A phenylalanine on a loop of the target, met by a leucine and two tyrosines from the antibody, was the most distinctive residue of this site. The target was an acyl carrier protein from Cytophagales, and the binder was an antibody Fv. All structures and binding effects described here were computed, and none was measured.

Target sequence: MGKYSQLRKITQVFSEYGIVLTGARKHDHFIFDLRMDKIFLNGLIYELEYALNIELEDHKVINVNAPSQLIALLLD

Starting Fv: VH: QVQLVQSGAEVKKPGASVKVSCKASGYTNPPYLIHWVRQAPGQGLEWMGYIYPKYGDAKYNEKFRGKATMTSDTSASTAYMELSSLRSDDTAVYYCARQEGIFSGLDYWGQGTTVTVSS VL: DIVMTQSPSTLSASVGDRVTITCKASQDILKFLAWYQQKPGKAPKLLISDATTLRSGVPSRFSGSGSGTEFTLTISSLQPDDFATYFCQQNVSAPYTFGQGTKLEIK

This is the structural model for those sequences.
């Protein structure tokens, strides 16, 4: 899957969760800035894994706080 | 290597107040949370609340609302917890602890501050 | 408030033993459970996040399992350094409550 196609899928999934990835917003804290709850965030991660047909390692996910950090893991 | 250093032990009389500090040093990767946890002598751990230093937003265990006030000074990398109207059953060790990620537990702990409330 | 109940409250064991400590939640907490070790006079130390994720630097003889309402901490071969008090904590919903603790003592 090409990088453009991956980014398009990522953007689409985030949009379904009400998250716009433009500018500084991709650095917003999921809980405190974006007002998500932990259960919703876990669902978002699952949907991204499914959309990209990947499985993120738990030890890498444990320290995620913002969309930019999660996107970096997804494109790794 | 994050290190949390707390202010020293305090002995107070009933009715007084105390302000405990928690200074972070070493590598910091904001945003992060600073939690406060107490441990009465011979007892288990009790979660008191946390502060999100970026905005100074605090979330309290309702048991401690009105008793504890959590603040932060981001320029000094320091979090504070003030306990008011001290009673003998406030005697405990008070820990600050830092949560690094949304899914992590409390990664780094201060050494604890003993507060003793006696006549 | 979510009540976290640990069992046993005290456990006597010998070096080399396999030890299991249980933590039960009063409601479904999914995987959002942490384990801590505390030695007398010292701050707690994080062992495990999200029920199963071992913290960097923690010996591999420690492992966690479970989801929903029942969780276990296992020490596969007990070492002298492992005699301590162990706490679980849920971090799904505030207040982020701890279990009452399990004291692991030398037999």

Residues are numbered sequentially along each chain, without an antibody numbering scheme. In the starting model, that phenylalanine, target Phe32, lay against heavy-chain Leu33, Tyr50 and Tyr52. CDR-H3 placed heavy-chain Ile102 and Phe103 against the target's loops and helices, while the light chain covered target Lys38, Ile39, Asn42, His59 and Ile62. Each candidate was made from and compared with the template, meaning the best design so far, which at first was this Fv.

## Candidate 1: heavy-chain F103S

The heavy-chain F103S variant showed sharply reduced predicted binding to the target. In the template, Phe103 lay against target Lys38, Leu41, Ile45, Val61 and Ile62, a largely hydrophobic patch formed by helices. Serine is probably too small and polar to cover that surface, and the variant could not be placed reliably on the target.

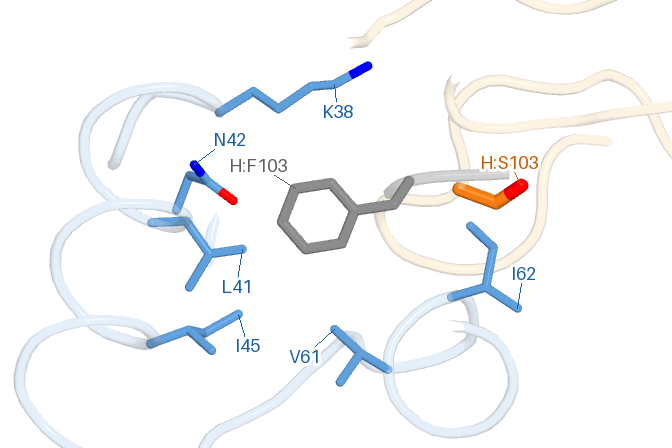
Heavy-chain F103S overlaid on the template's pose, with the old side chain gray, the new one orange, and target residues including Leu41, Ile45 and Ile62 blue. These views use one predicted model apiece and draw its polar contacts as dashes; some don't hold up in repeat predictions, and the text doesn't count them.

## Candidate 2: heavy-chain G101Y and I102M, light-chain V92Y

With heavy-chain G101Y and I102M plus light-chain V92Y, the prediction was much worse binding. Heavy-chain Ile102 had nestled among target His29, Phe30, Ile31, Lys38, Leu41 and Asn65, while its neighbour Gly101 only grazed the surface. Light-chain Val92 in CDR-L3 had touched target Ile39. No dependable complex emerged, and the three effects could not be separated.

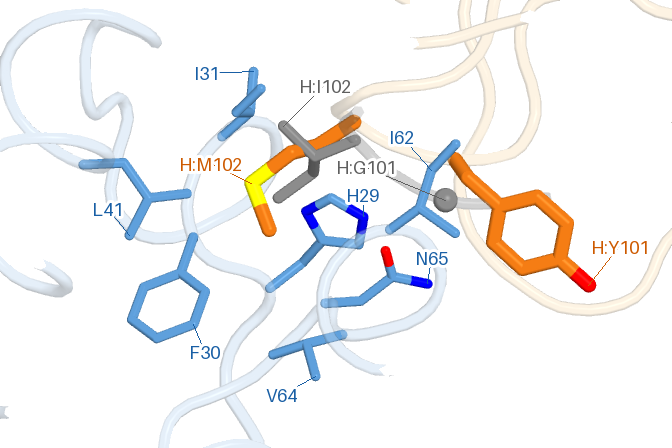
Heavy-chain I102M and G101Y, shown with target residues including His29, Leu41 and Asn65.

## Candidate 3: heavy-chain F103D, light-chain T53S

Heavy-chain F103D and light-chain T53S were built into the template, giving a far weaker predicted binder. Light-chain Thr53 in CDR-L2 had rested on target His59 and Ile62. The new contacts were uncertain, but burying aspartate's charge in the hydrophobic patch seemed a likelier cause than losing threonine's methyl group.

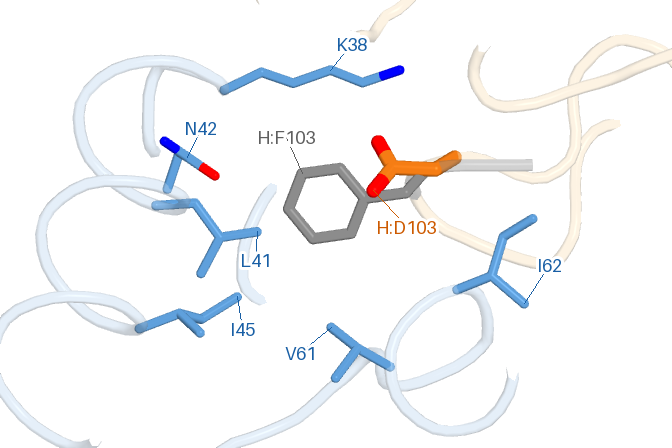
Heavy-chain F103D, shown with target residues including Lys38, Leu41 and Ile45.

## Candidate 4: heavy-chain I102Q

The heavy-chain I102Q variant showed a large drop in computed binding. Besides its side-chain packing, Ile102 had made backbone hydrogen bonds to target Lys38 and Asn65. Glutamine offers the same backbone groups, yet it gave no convincing complex, which suggested that this niche depended on the shape and hydrophobicity of the side chain.

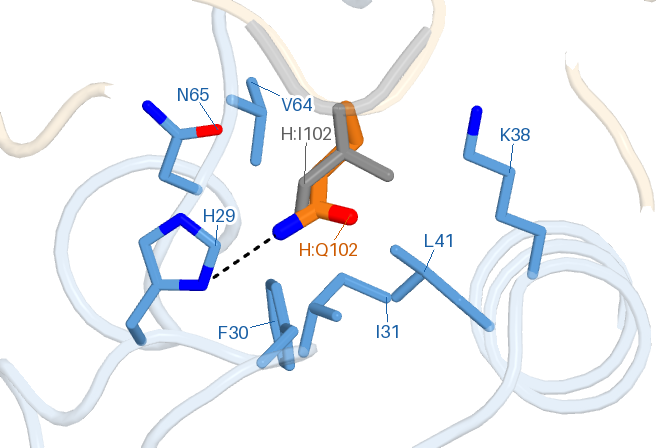
Heavy-chain I102Q among target residues including Phe30, Ile31, Lys38 and Asn65.

## Candidate 5: heavy-chain Y52A and I102G, light-chain T52S

As for heavy-chain Y52A and I102G with light-chain T52S, the variant was expected to bind far worse. The heavy-chain substitutions removed a CDR-H2 ring from target Phe32 and the whole isoleucine side chain from CDR-H3, whereas light-chain Thr52 had made no lasting contact. Lost packing plausibly explained why the model found no clear binding mode.

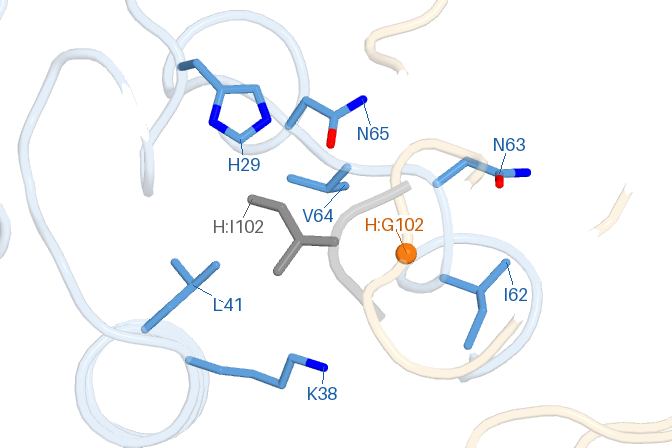
Heavy-chain I102G overlaid on the template's pose, near target His29, Lys38, Leu41 and Asn65.

## Candidate 6: heavy-chain Y52W and G101K

The heavy-chain Y52W and G101K variant was made from the template, and it was by far the weaker predicted binder. Tyr52 had leaned on target Phe32, and Gly101 had skimmed target Ile62, Asn63 and Asn65. Tryptophan's bulk or lysine's charge might have interfered, but without a trustworthy structure neither could be singled out.

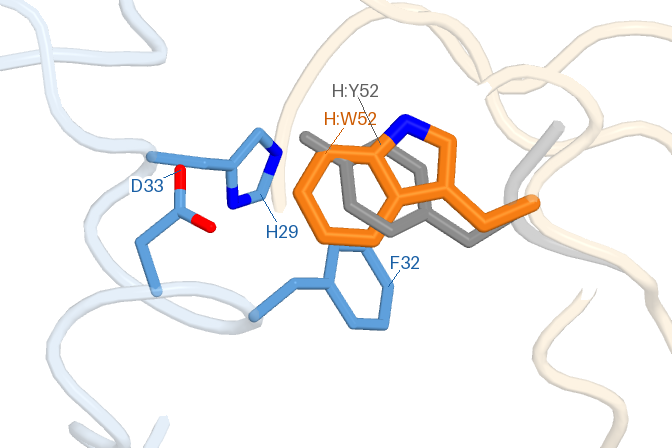
Heavy-chain Y52W overlaid on the template's pose, beside target His29, Phe32 and Asp33.

## Candidate 7: heavy-chain G101V, F103M and S104V

The heavy-chain G101V, F103M and S104V variant showed greatly reduced modelled binding. Gly101 and Ser104 had both brushed target Ile62, with Phe103 providing the firm contact. Methionine lacks the flat ring, and two β-branched valines may have distorted CDR-H3, although the variant's placement was too uncertain to tell.

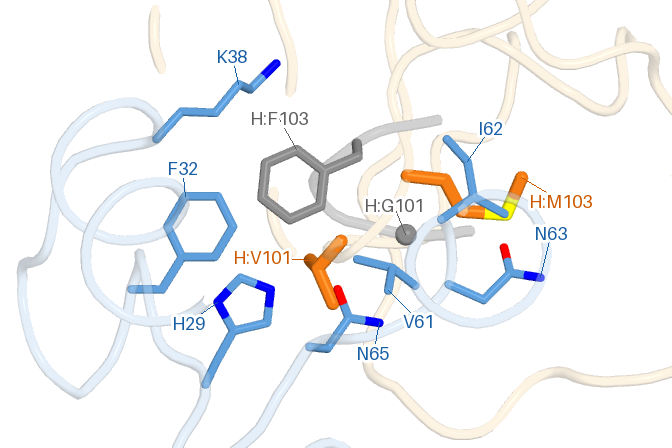
Heavy-chain F103M and G101V overlaid on the template's pose, near target Lys38, Val61, Ile62 and Asn65.

## Candidate 8: light-chain T52V

With light-chain T52V, the prediction was about the same binding. This CDR-L2 threonine had no persistent partner, and valine only just reached target Asp58. Light-chain Phe32 also picked up packing against target Asn42, without evident benefit. The substituted position seemed peripheral, and the starting Fv remained the template.

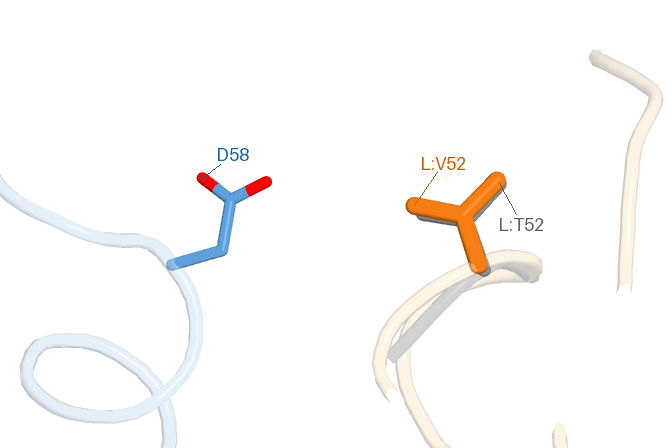
Light-chain T52V beside target Asp58.

## Candidate 9: heavy-chain L33F, Y52I and I102V

Heavy-chain L33F, Y52I and I102V went into the template together, producing a much weaker computed binder. The first two reshaped the surface holding target Phe32, while the third took a carbon from the closely packed isoleucine. No reliable complex was obtained. All three replacements were hydrophobic, so shape probably mattered at one or more of these positions.

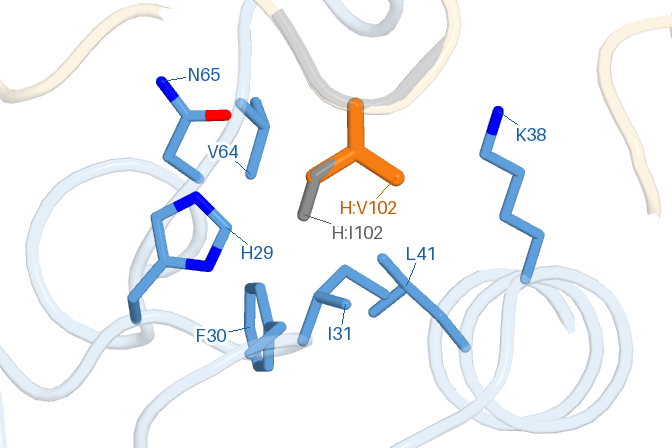
Heavy-chain I102V among target residues including His29, Phe30, Ile31 and Leu41.

## Candidate 10: heavy-chain Y32A and D57E

The heavy-chain Y32A and D57E variant showed improved predicted binding and became the template. In CDR-H2, Asp57 had made no stable contact, whereas Glu57 formed a salt bridge with target Arg35, presumably because its extra methylene brought the carboxylate within reach. In CDR-H1, neither Tyr32 nor Ala32 engaged the target consistently. The bridge was the more visible explanation, though neither substitution was tested alone.

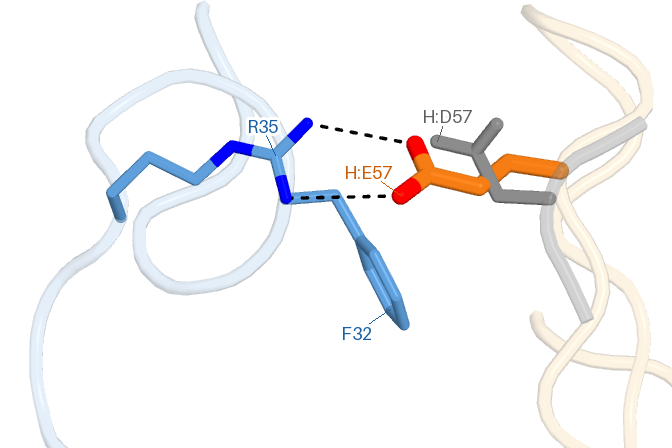
Heavy-chain D57E beside target Phe32 and Arg35.

## Candidate 11: heavy-chain Y55S

As for heavy-chain Y55S, it was predicted to bind better, and it was carried forward. Tyr55 in CDR-H2 had packed against target Asp33 and hydrogen-bonded to it, while serine made no lasting contact. The contacts did not explain this gain, but the tyrosine was evidently dispensable.

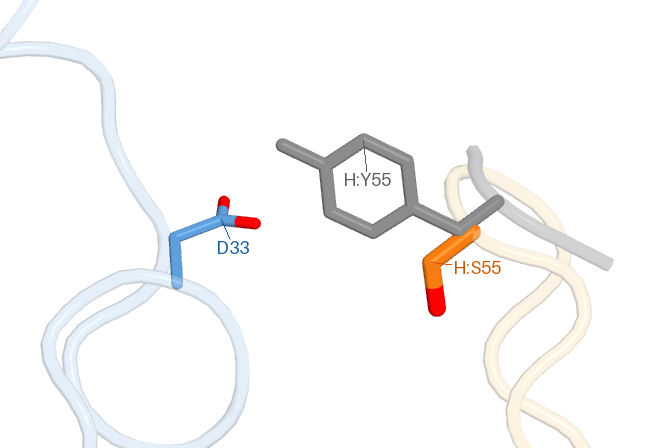
Heavy-chain Y55S beside target Asp33.

## Candidate 12: heavy-chain Y52T and I102F, light-chain F32D

Built from the new template, the variant with heavy-chain Y52T and I102F and light-chain F32D was a far weaker predicted binder. By now heavy-chain Tyr52 contacted target His29 and Phe32 and hydrogen-bonded to target Asp33, while light-chain Phe32 in CDR-L1 lay against target Lys38. Losing those rings, or crowding the isoleucine's niche with a new one, could explain why no clear binding mode emerged.

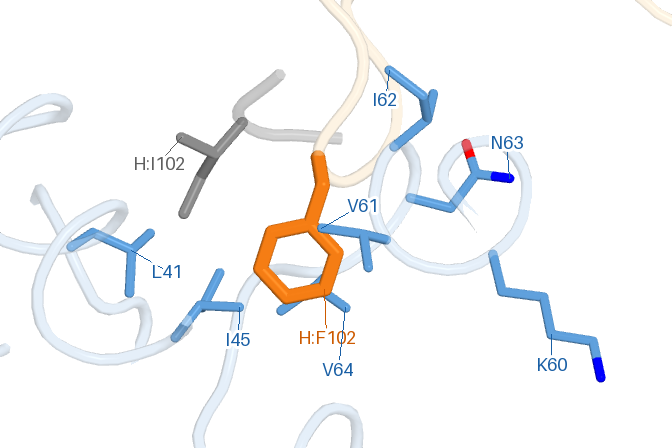
Heavy-chain I102F overlaid on the template's pose, near target Leu41, Ile45, Val61 and Val64.

## Candidate 13: heavy-chain E57D and S104Y

The heavy-chain E57D and S104Y variant showed severely reduced computed binding. E57D restored the short side chain that had not reached target Arg35, and S104Y put a large ring where serine had only grazed target Ile62. A lost salt bridge and crowding were both plausible, but the complex was too uncertain to confirm either.

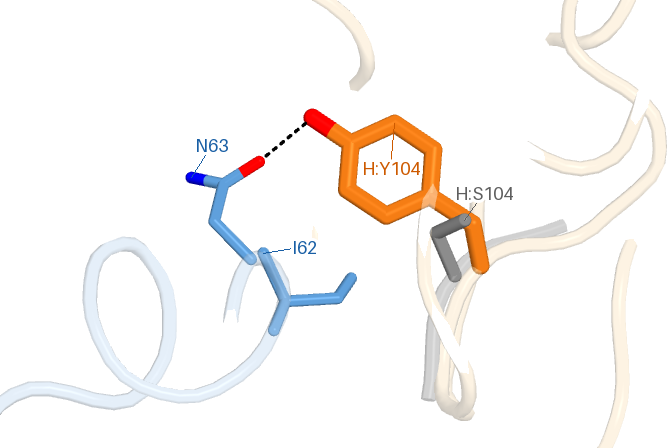
Heavy-chain S104Y beside target Ile62 and Asn63.

## Candidate 14: heavy-chain L33V and Y50K, light-chain K31H

With heavy-chain L33V and Y50K plus light-chain K31H, the expectation was much worse binding. Heavy-chain Leu33 and Tyr50 had both pressed against target Phe32, whereas light-chain Lys31 had scarcely met target Asn42. The new geometry was unresolved, but a shorter side chain and a charge probably made a poorer seat for the target's ring.

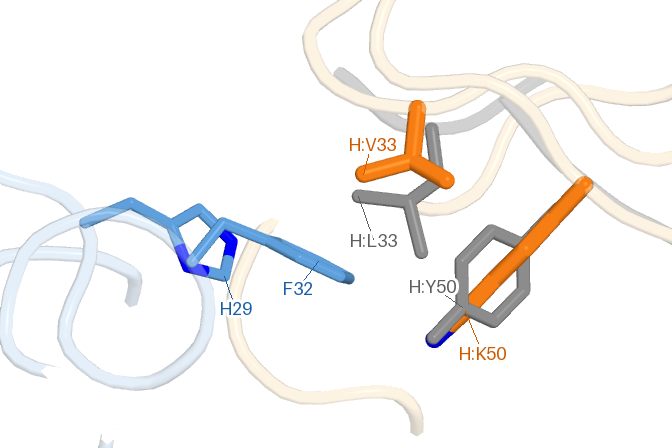
Heavy-chain L33V and Y50K overlaid on the template's pose, beside target His29 and Phe32.

## Candidate 15: heavy-chain G101F

The heavy-chain G101F variant was built from the template, and it was the weaker predicted binder. Phenylalanine packed against target Ile62 and Asn63, which glycine had only skimmed, but heavy-chain Ile102 lost a main-chain hydrogen bond that it had made with target Val64 in the template. The ring may have shifted the loop at a cost its packing did not repay.

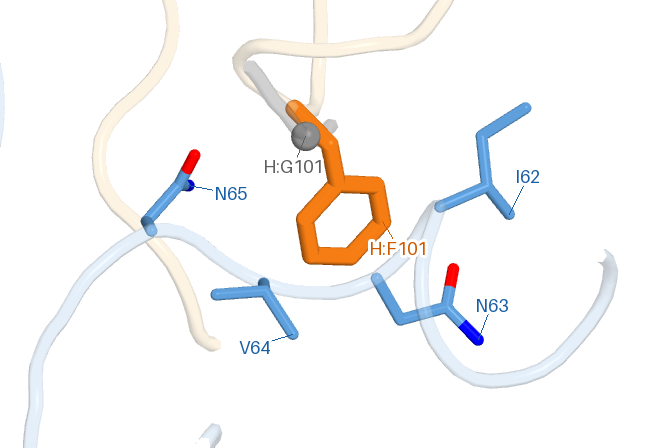
Heavy-chain G101F beside target Ile62, Asn63, Val64 and Asn65.

## Candidate 16: heavy-chain G101Y and S104L, light-chain D50V

The variant with heavy-chain G101Y and S104L and light-chain D50V showed improved modelled binding and became the template. Heavy-chain Tyr101 lay along target Asn63, Val64 and Asn65, and heavy-chain Leu104 packed against target Ile62. Light-chain Val50 touched that isoleucine less than the aspartate had. Heavy-chain Glu57 gained contact with target Phe32, and light-chain Lys31 formed a salt bridge with target Asp58.

In exchange, heavy-chain Tyr52 and Lys54 lost their polar bonds to target Asp33, and the main-chain bond to target Val64 was again absent. Broader packing and a less polar setting for target Ile62 may have outweighed these losses, though no single substitution could be credited. G101Y had also appeared in candidate 2, so its fate apparently depended on the residues accompanying it.

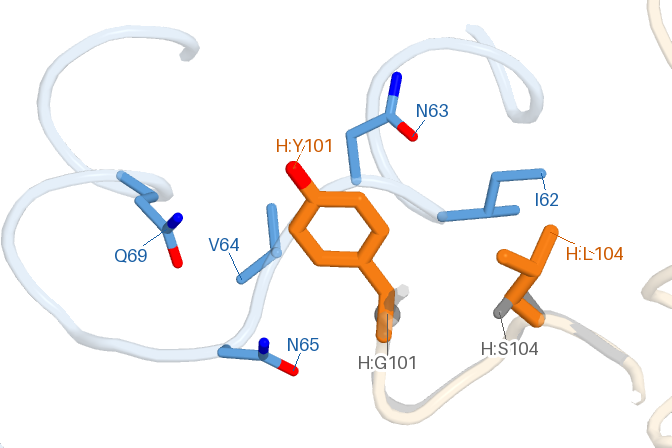
Heavy-chain G101Y and S104L beside target Ile62, Asn63, Val64, Asn65 and Gln69.

## Candidate 17: heavy-chain Y52I, light-chain F32N

As for heavy-chain Y52I with light-chain F32N, it was predicted to bind far worse and was not kept. Heavy-chain Ile52 still met target Phe32, but light-chain Asn32 only brushed target Lys38 and Asn42, where the ring had packed against the latter. Heavy-chain Glu57 and Tyr101 lost their packing with target Phe32 and Val64, respectively, although light-chain Leu30 gained some with target Asn42. One or both aromatic rings may have helped seat the wider interface.

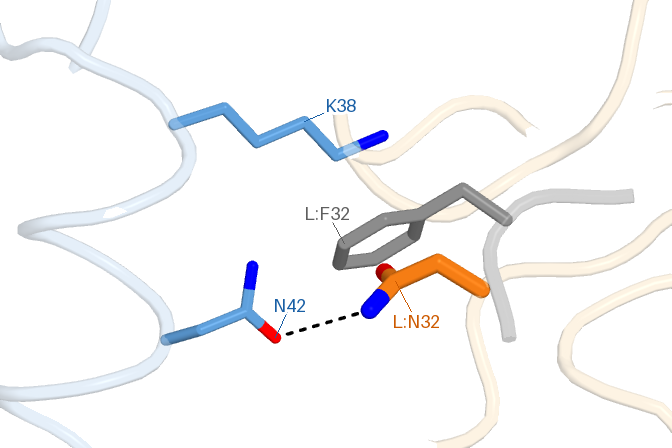
Light-chain F32N beside target Lys38 and Asn42.

## The best design and what the target wanted

Candidate 16 ranked highest, with far better predicted binding than the starting Fv and a confidently modelled interface. It carried heavy-chain Y32A, Y55S, D57E, G101Y and S104L, together with light-chain D50V.

Final Fv: VH: QVQLVQSGAEVKKPGASVKVSCKASGYTNPPALIHWVRQAPGQGLEWMGYIYPKSGEAKYNEKFRGKATMTSDTSASTAYMELSSLRSDDTAVYYCARQEYIFLGLDYWGQGTTVTVSS VL: DIVMTQSPSTLSASVGDRVTITCKASQDILKFLAWYQQKPGKAPKLLISVATTLRSGVPSRFSGSGSGTEFTLTISSLQPDDFATYFCQQNVSAPYTFGQGTKLEIK

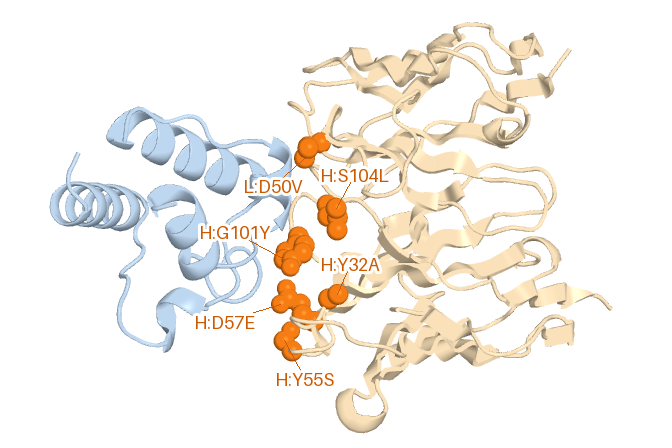
The whole final complex, with the target pale blue, the binder pale orange, and side chains that differ from the start as orange spheres.

The predictions favored a hydrophobic CDR-H3 core, with heavy-chain Ile102 between the target's loops and its Leu41, and heavy-chain Phe103 on the helical patch around target Ile45 and Val61. They also favored keeping heavy-chain Leu33, Tyr50 and Tyr52 around target Phe32, and an aromatic ring at light-chain position 32, although these were only changed alongside other positions.

Around that core, the preferred design had a glutamate at heavy-chain position 57, long enough to reach target Arg35. It combined heavy-chain Tyr101 and Leu104 with light-chain Val50 along the target stretch from Ile62 to Asn65. At heavy-chain position 55, a small serine was preferred to tyrosine.

The clearest thing to avoid was a polar replacement at heavy-chain position 102 or 103, and every candidate that altered either position was predicted to bind far worse. Extra bulk and extra contacts were no guarantee, as heavy-chain G101F showed. The predictions favored adding packing and charge pairing at the edges while leaving the core intact.